Minibinder mutants against a Bacillota phosphohydrolase

The target was a phosphohydrolase from Bacillota: MHEKLINAAIEYDRGDPKRIQHFMKVHSFARLIGVCEGLSADAMKTLEAAAILHDIGIHEGERLYGRNDGEIQQKLGPDIAKRIMEAVGGYDDVKERVMYLIAHHHTYTDIDSKDLQILIEADFIVNLYEDGASMNAVKNAYDRIFVTESGKRVLKDSFGIK

The starting minibinder was: MSLADAIRRLERMLIYIWLLSFSDDEGYRRASRRFKRRHRRAMRRAAGNESQEERLDKLQDRFEDIVAEYRERKAAAAQ

In silico complex, binder last:
């Protein structure tokens, strides 16, 4: 139940339907995979908030530095997410973990926590589609990026991998 | 397309080149040629902007690492 956070993220990104639709899709996949993987209530709250806010740094990066790459998002996003969560209220218990996930969501090596792994998988499902990735790239992502059984099943079924 | 968008596209192309390098030599070669062409174009557009040139140099370094890993795997398979 993150309606206030979602509305705050939409308002922050207002006028950018691509960004808004992107994070709505990532949140939906992250929630699905997290539930199917049996995450605790606290881990789900962290994961869902991180999914909603994961690329919140894009517009500030564009304004201040002319950049919207993964590195600038990871640099700028955590502090913006902190301010939004503080303004909405009710996230103090997960706020620092959410900021950590945002800081690492484009780092695909040394993933050693289940919440970060699921966030990366959800973001990848959406990015592979939006980028028009070839079936061979999708198959290699299945083999080399995806670890959770639920994330693998969702990717496989979504793209029609046998 | 803005220069920021073009540089982000190059960054994402590297992920896909890396993924293709494990099982699809033809796809890898095509994506690598496309990366090289677009990187040259982006570098020309970035001329005189040290921050953007540094970003593009980092992407070139990452590409060269991918190529080196690919060559090592091919050499190992040929022995």
């Amino acid at each position: 139940m993150h309606e206030k956070l979602i509305n705050a993220a939409i308002e922050y990104d207002r006028g950018d339907p691509k960004r808004i639709q992107h994070f709505m899709k990532v949140h939906s996949f992250a929630r699905l995979i997290g539930v199917c993987e049996g995450l605790s209530a606290d881990a789900m709250k962290t994961l869902e908030a991180a999914a909603i806010l994961h690329d919140i740094g894009i517009h500030e990066g564009e304004r201040l530095y002319g950049r919207n790459d993964g590195e600038i998002q990871q640099k700028l996003g955590p502090d913006i997410a902190k301010r939004i969560m503080e303004a909405v209220g009710g996230y103090d218990d997960v706020k620092e973990r959410v900021m950590y996930l945002i800081a690492h969501h484009h780092t695909y090596t040394d993933i050693d926590s289940k919440d970060l792994q699921i966030l990366i998988e959800a973001d990848f499902i959406v990015n592979l589609y939006e980028d028009g990735a070839s079936m061979n790239a999708v198959k290699n992502a299945y083999d080399r990026i995806f670890v959770t059984e639920s994330g693998k099943r969702v990717l496989k079924d979504s793209f029609g991998i046998k | 397309m803005s220069l920021a968008d073009a540089i982000r596209r190059l960054e994402r192309m590297l992920i896909y080149i890396w993924l293709l390098s494990f099982s699809d030599d033809e796809g890898y070669r095509r994506a690598s040629r496309r990366f090289k062409r677009r990187h040259r174009r982006a570098m020309r557009r970035a001329a005189g902007n040290e921050s953007q040139e540094e970003r593009l140099d980092k992407l070139q370094d990452r590409f060269e690492d991918i190529v080196a890993e690919y060559r090592e795997r091919k050499a190992a398979a040929a022995q």

All structures and binding outcomes here were predicted by computation, and none was measured.

The first mutant was L19->K, in the binder's helix 1, where leucine lay against the target's N140 and A141 and its backbone hydrogen-bonded to N140. The predicted effect was a looser hold on the target. The complex could not be modelled reliably, perhaps because a charged side chain suited this snug site poorly.

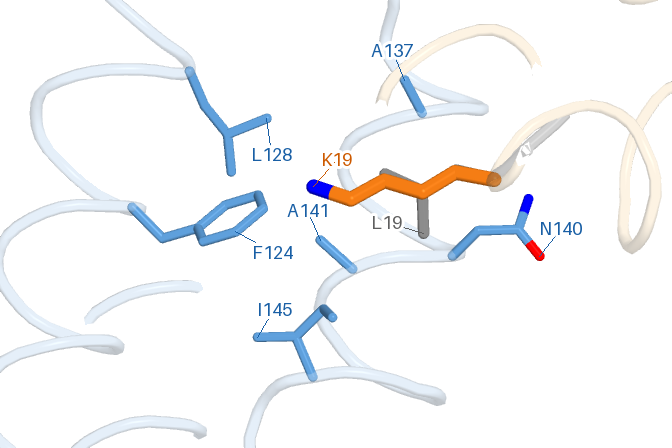
L19->K overlaid on the earlier pose near target F124, A137, N140 and A141, with the old side chain gray, the new one orange and target residues blue. Throughout, dashed lines are the polar contacts of just the one model drawn; the discussion ignores those that don't recur across predictions.

The binder's loop residue D24 touched and hydrogen-bonded to the target's N136. Adding D24->N was expected to weaken binding. No dependable pose emerged. Asparagine has nearly the same shape, so aspartate's charge or its strength as a hydrogen-bond acceptor may have mattered.

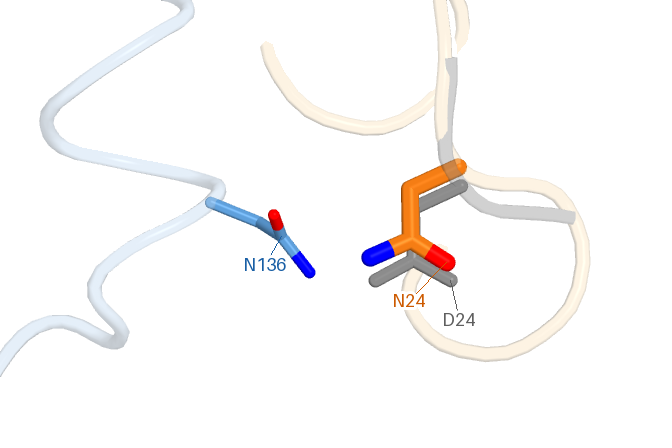
D24->N beside target N136.

K58->R altered a helix 3 lysine with no consistent target contact. The modelled result was essentially no change in binding. Arginine formed a salt bridge with the target's E71 but also came near its positive R67, and the two effects may have cancelled. The starting design remained the running best.

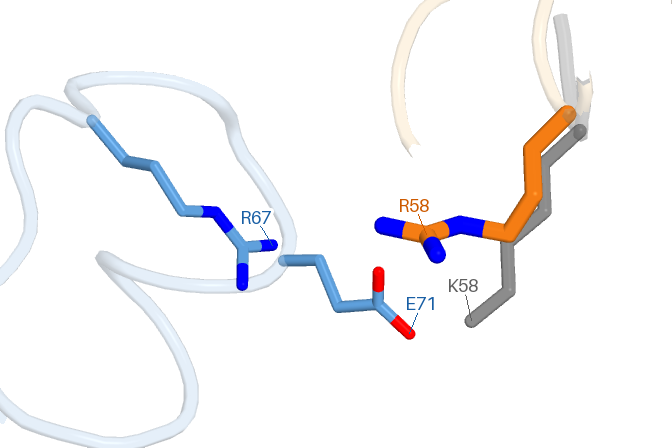
K58->R with target R67 and E71.

R12->E reversed a charge in helix 1, where arginine had rested against the target's N127 and D131, hydrogen-bonding to the first and forming a salt bridge with the second. This mutant was predicted to bind far more tightly and became the running best. Glutamate lost those contacts and sat near the like-charged D131, so local chemistry did not explain the gain. The binder's R8 gained a hydrogen bond to the target's N68, and R8 and E11 settled against D69, suggesting that the helix may have seated better there.

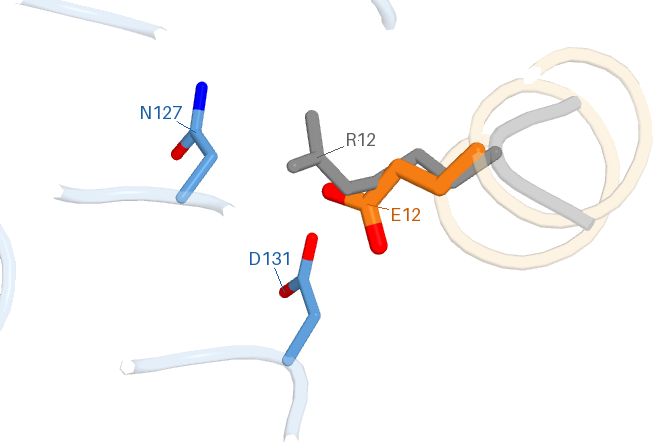
R12->E with target N127 and D131.

R8->K/E12->I replaced both that helix 1 arginine, which met the target's N68 and D69, and the glutamate near D131. Predicted recognition of the target was far poorer than in the running best, and the pose was uncertain. Lysine may have failed to reproduce arginine's contacts, but the two mutations could not be separated.

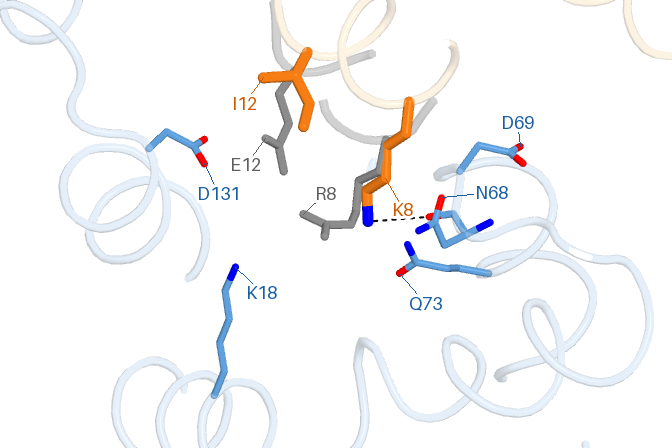
R8->K/E12->I with target K18, N68, D69 and D131.

I7->Q/L20->K changed two helix 1 residues, an isoleucine touching the target's D69 and a leucine resting on N136 and A137. The computed hold on the target was much looser, with no trustworthy pose. Both mutations made a nonpolar contact residue polar, and either could have been responsible.

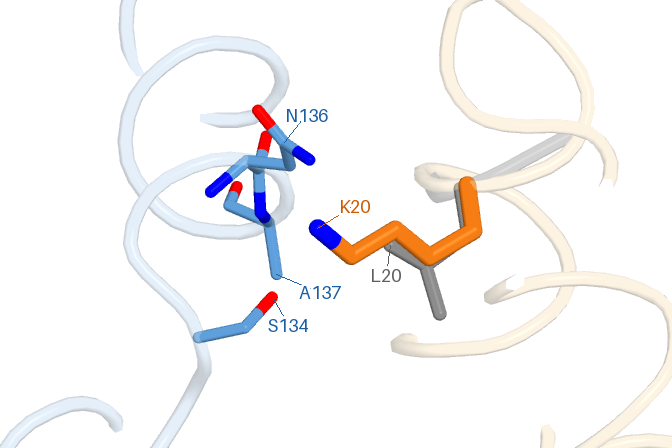
L20->K overlaid on the earlier pose near target S134, N136 and A137.

L19->V shortened the binder leucine that in the running best touched the target's F124, N140 and A141. Adding it was expected to make binding much weaker. The binder could not be placed with confidence. Valine is also nonpolar but has less reach and favors helices less, so hydrophobicity alone was apparently not enough.

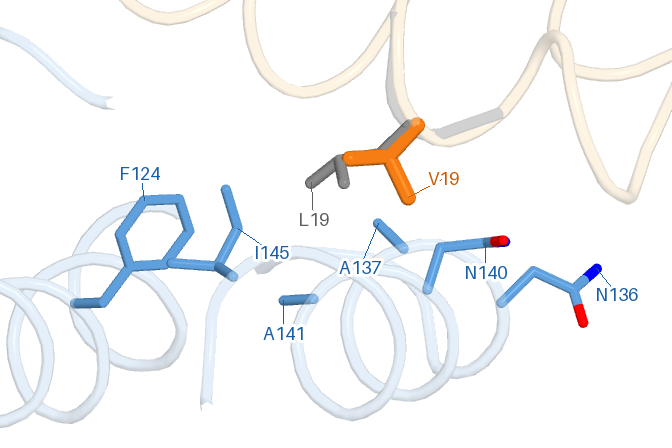
L19->V overlaid on the earlier pose near target F124, A137, N140 and A141.

N49->L changed a binder loop residue that only grazed the target's Y65. The predicted result was a large loss of binding, with no reliable pose. So light a contact did not explain this, although asparagine can adopt loop conformations that leucine tolerates poorly.

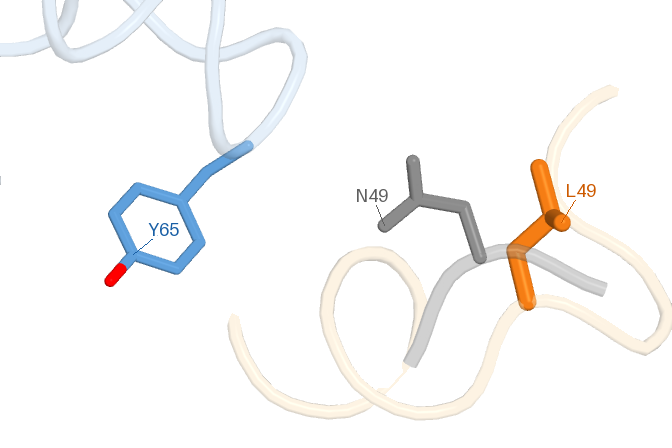
N49->L beside target Y65.

A4->P fell near the start of helix 1, where alanine touched the target's R67. This mutant was predicted to bind far more loosely, and its placement was unclear. Proline lacks a backbone amide hydrogen and carries a rigid ring, which may have distorted or crowded this end of the helix.

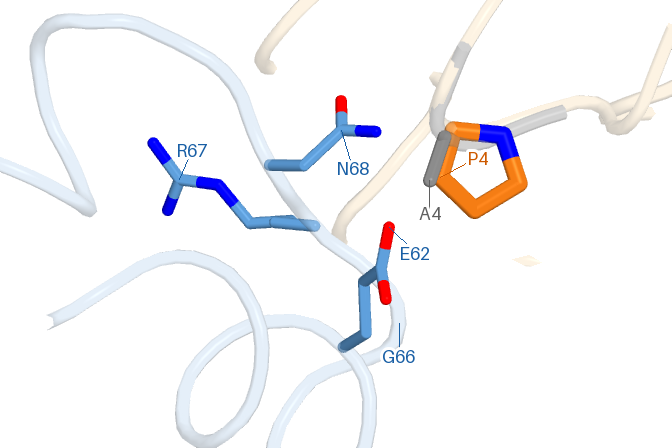
A4->P with target E62, G66, R67 and N68.

I7->F put an aromatic ring in place of the binder isoleucine next to the target's D69. Modelled recognition was poorer than in the running best. Phenylalanine touched both R67 and D69, while the binder's A4 gained contact with G66 and its Q52 bonded to the backbone of Y65. However, the binder's S51 lost Y65 and R67, and its R55 no longer lay against D69. The ring probably shifted helix 3 out of a better arrangement.

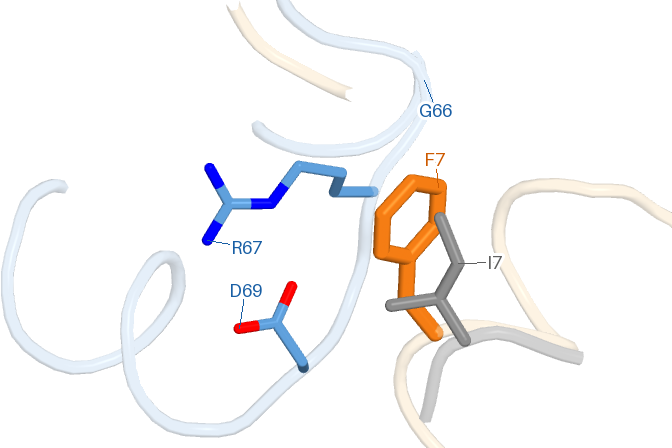
I7->F with target G66, R67 and D69.

W18->F shrank the helix 1 tryptophan that lay against the target's R144 and I145. The predicted effect was a much looser hold, without a credible pose. The smaller ring probably covered less of the isoleucine and offered less surface to the arginine.

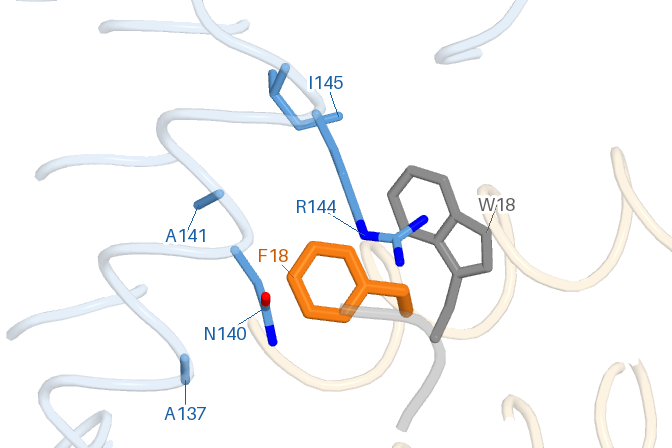
W18->F with target N140, A141, R144 and I145.

The binder's D5, in helix 1, hydrogen-bonded to the target's N68 while sitting near the like-charged E62. Adding D5->S was expected to weaken binding greatly. No firm pose was found. Serine removed the repulsion but may have been too short to keep the bond to N68.

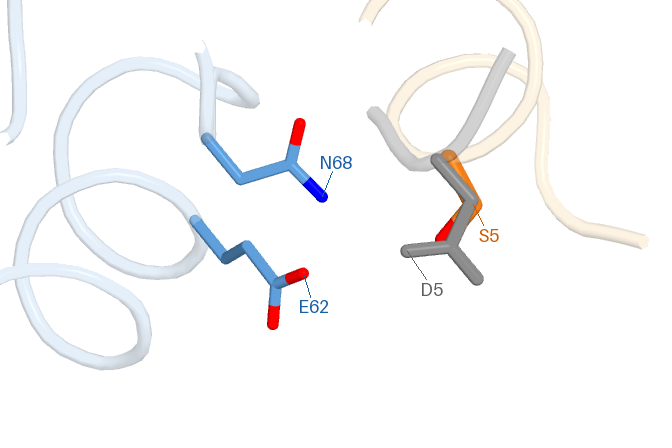
D5->S with target E62 and N68.

L19->W enlarged the binder leucine lying against the target's F124, N140 and A141. The computed result was a large loss of binding, and the complex was poorly defined. Tryptophan was probably too bulky, which, together with lysine and valine, suggested a site closely matched to leucine.

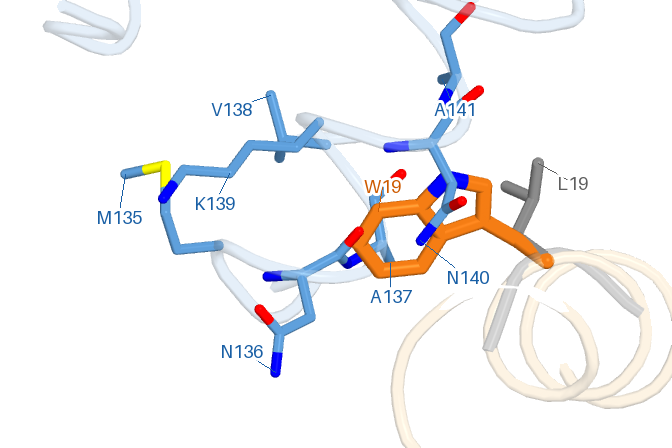
L19->W overlaid on the earlier pose near target N136, A137, N140 and A141.

L19->S/N49->M changed the same leucine together with the loop asparagine that brushed the target's Y65. This mutant was predicted to bind far more loosely and gave no reliable pose. Serine would have left the leucine's space largely empty, but both positions had been sensitive alone, so neither could be singled out.

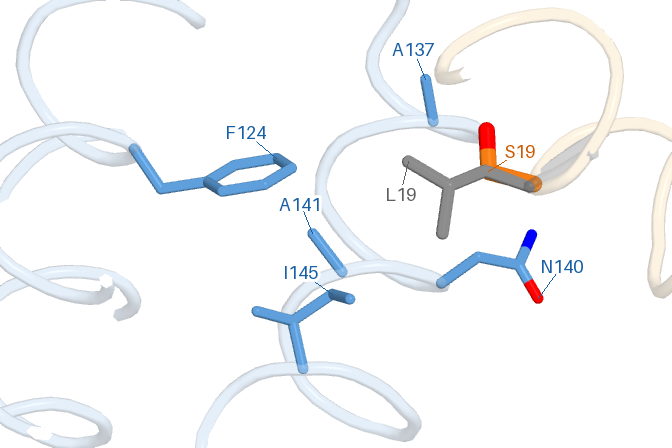
L19->S overlaid on the earlier pose near target F124, A137, N140 and A141.

I7->W/R9->K altered two helix 1 residues, the isoleucine beside the target's D69 and an arginine only just reaching D131. Predicted recognition was far poorer than in the running best, with the pose left uncertain. Crowding at position 7 would fit the phenylalanine result, though R9->K was never tested alone.

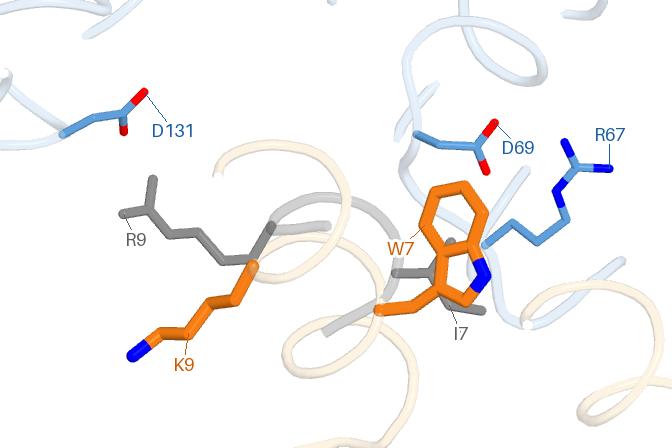
I7->W/R9->K with target R67, D69 and D131.

R55->Y replaced a helix 3 arginine that touched the target's R67, D69 and E71, forming salt bridges with the acids but sharing the charge of R67. The predicted effect was a tighter hold, and this mutant became the running best. Tyrosine kept contact with the same residues, while the binder's L19 gained A137 and its L20 lost N136. A neutral ring probably suited this patch of mixed charge by covering it without repelling R67.

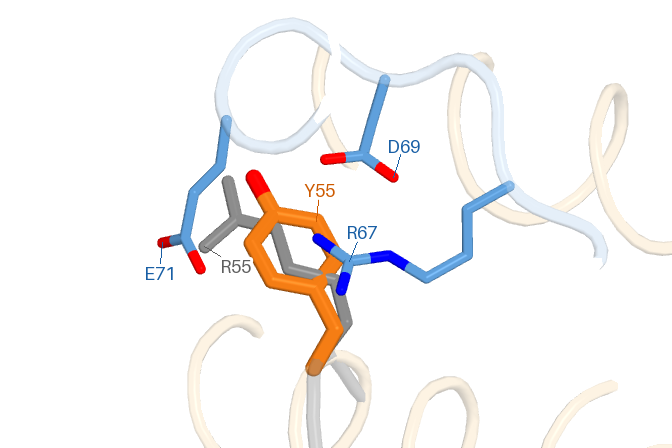
R55->Y with target R67, D69 and E71.

E12->R/F22->W restored arginine in place of the glutamate near the target's D131 and enlarged the helix 1 phenylalanine resting on R144. Adding the pair was expected to tighten binding, and it was carried forward. R12 again touched N127 and formed its salt bridge with D131, W22 lay against R144, and the binder's L20 gained contact with N136 and A137. The broader ring may have suited R144, but neither mutation could be credited alone, particularly as removing R12 had helped earlier.

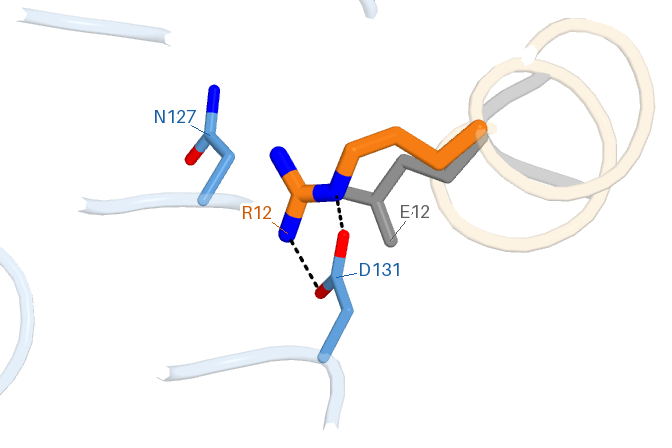
E12->R with target N127 and D131.

That mutant was the best overall. It differed from the start only by F22->W/R55->Y and was predicted to bind far better, with a confidently modelled interface.

The final sequence was: MSLADAIRRLERMLIYIWLLSWSDDEGYRRASRRFKRRHRRAMRRAAGNESQEEYLDKLQDRFEDIVAEYRERKAAAAQ

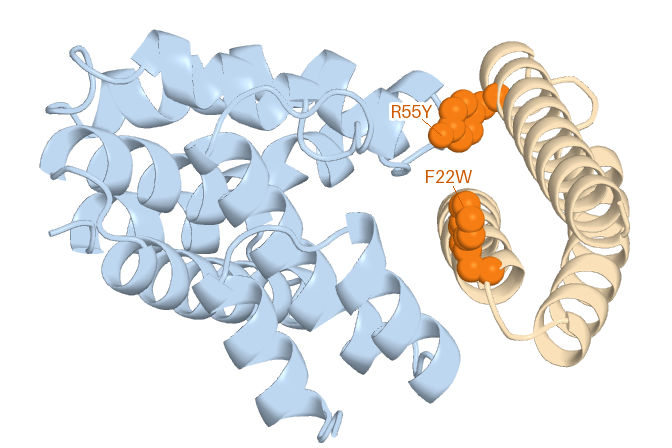
The final complex, with the target pale blue, the binder pale orange and side chains that differ from the start as orange spheres.

The predictions favored a binder that covered two regions of this target. At the target's A137 to I145, they favored leucine at binder position 19 over smaller, larger or charged residues, tryptophan at 18 against R144 and I145, and aspartate at 24 to accept a hydrogen bond from N136. L20 and W22 belonged to the best design, but those positions were changed only in pairs. The binder's I15, Y16 and S23 also made contacts and went untested.

At the target's Y65 to E71, the predictions favored alanine at binder position 4, aspartate at 5 for N68, isoleucine at 7, asparagine in the loop at 49, and a neutral tyrosine at 55 across R67, D69 and E71. Keeping R8 looked prudent on the evidence of a double mutant. They disfavored proline at 4, aromatic bulk at 7 and hydrophobic replacements at 49. Position 58 accepted lysine or arginine, and the preferred charge at 12 remained unsettled and may have depended on the other mutations. A salt bridge alone was a poor guide to predicted binding, while even conservative mutations at close contacts could be costly.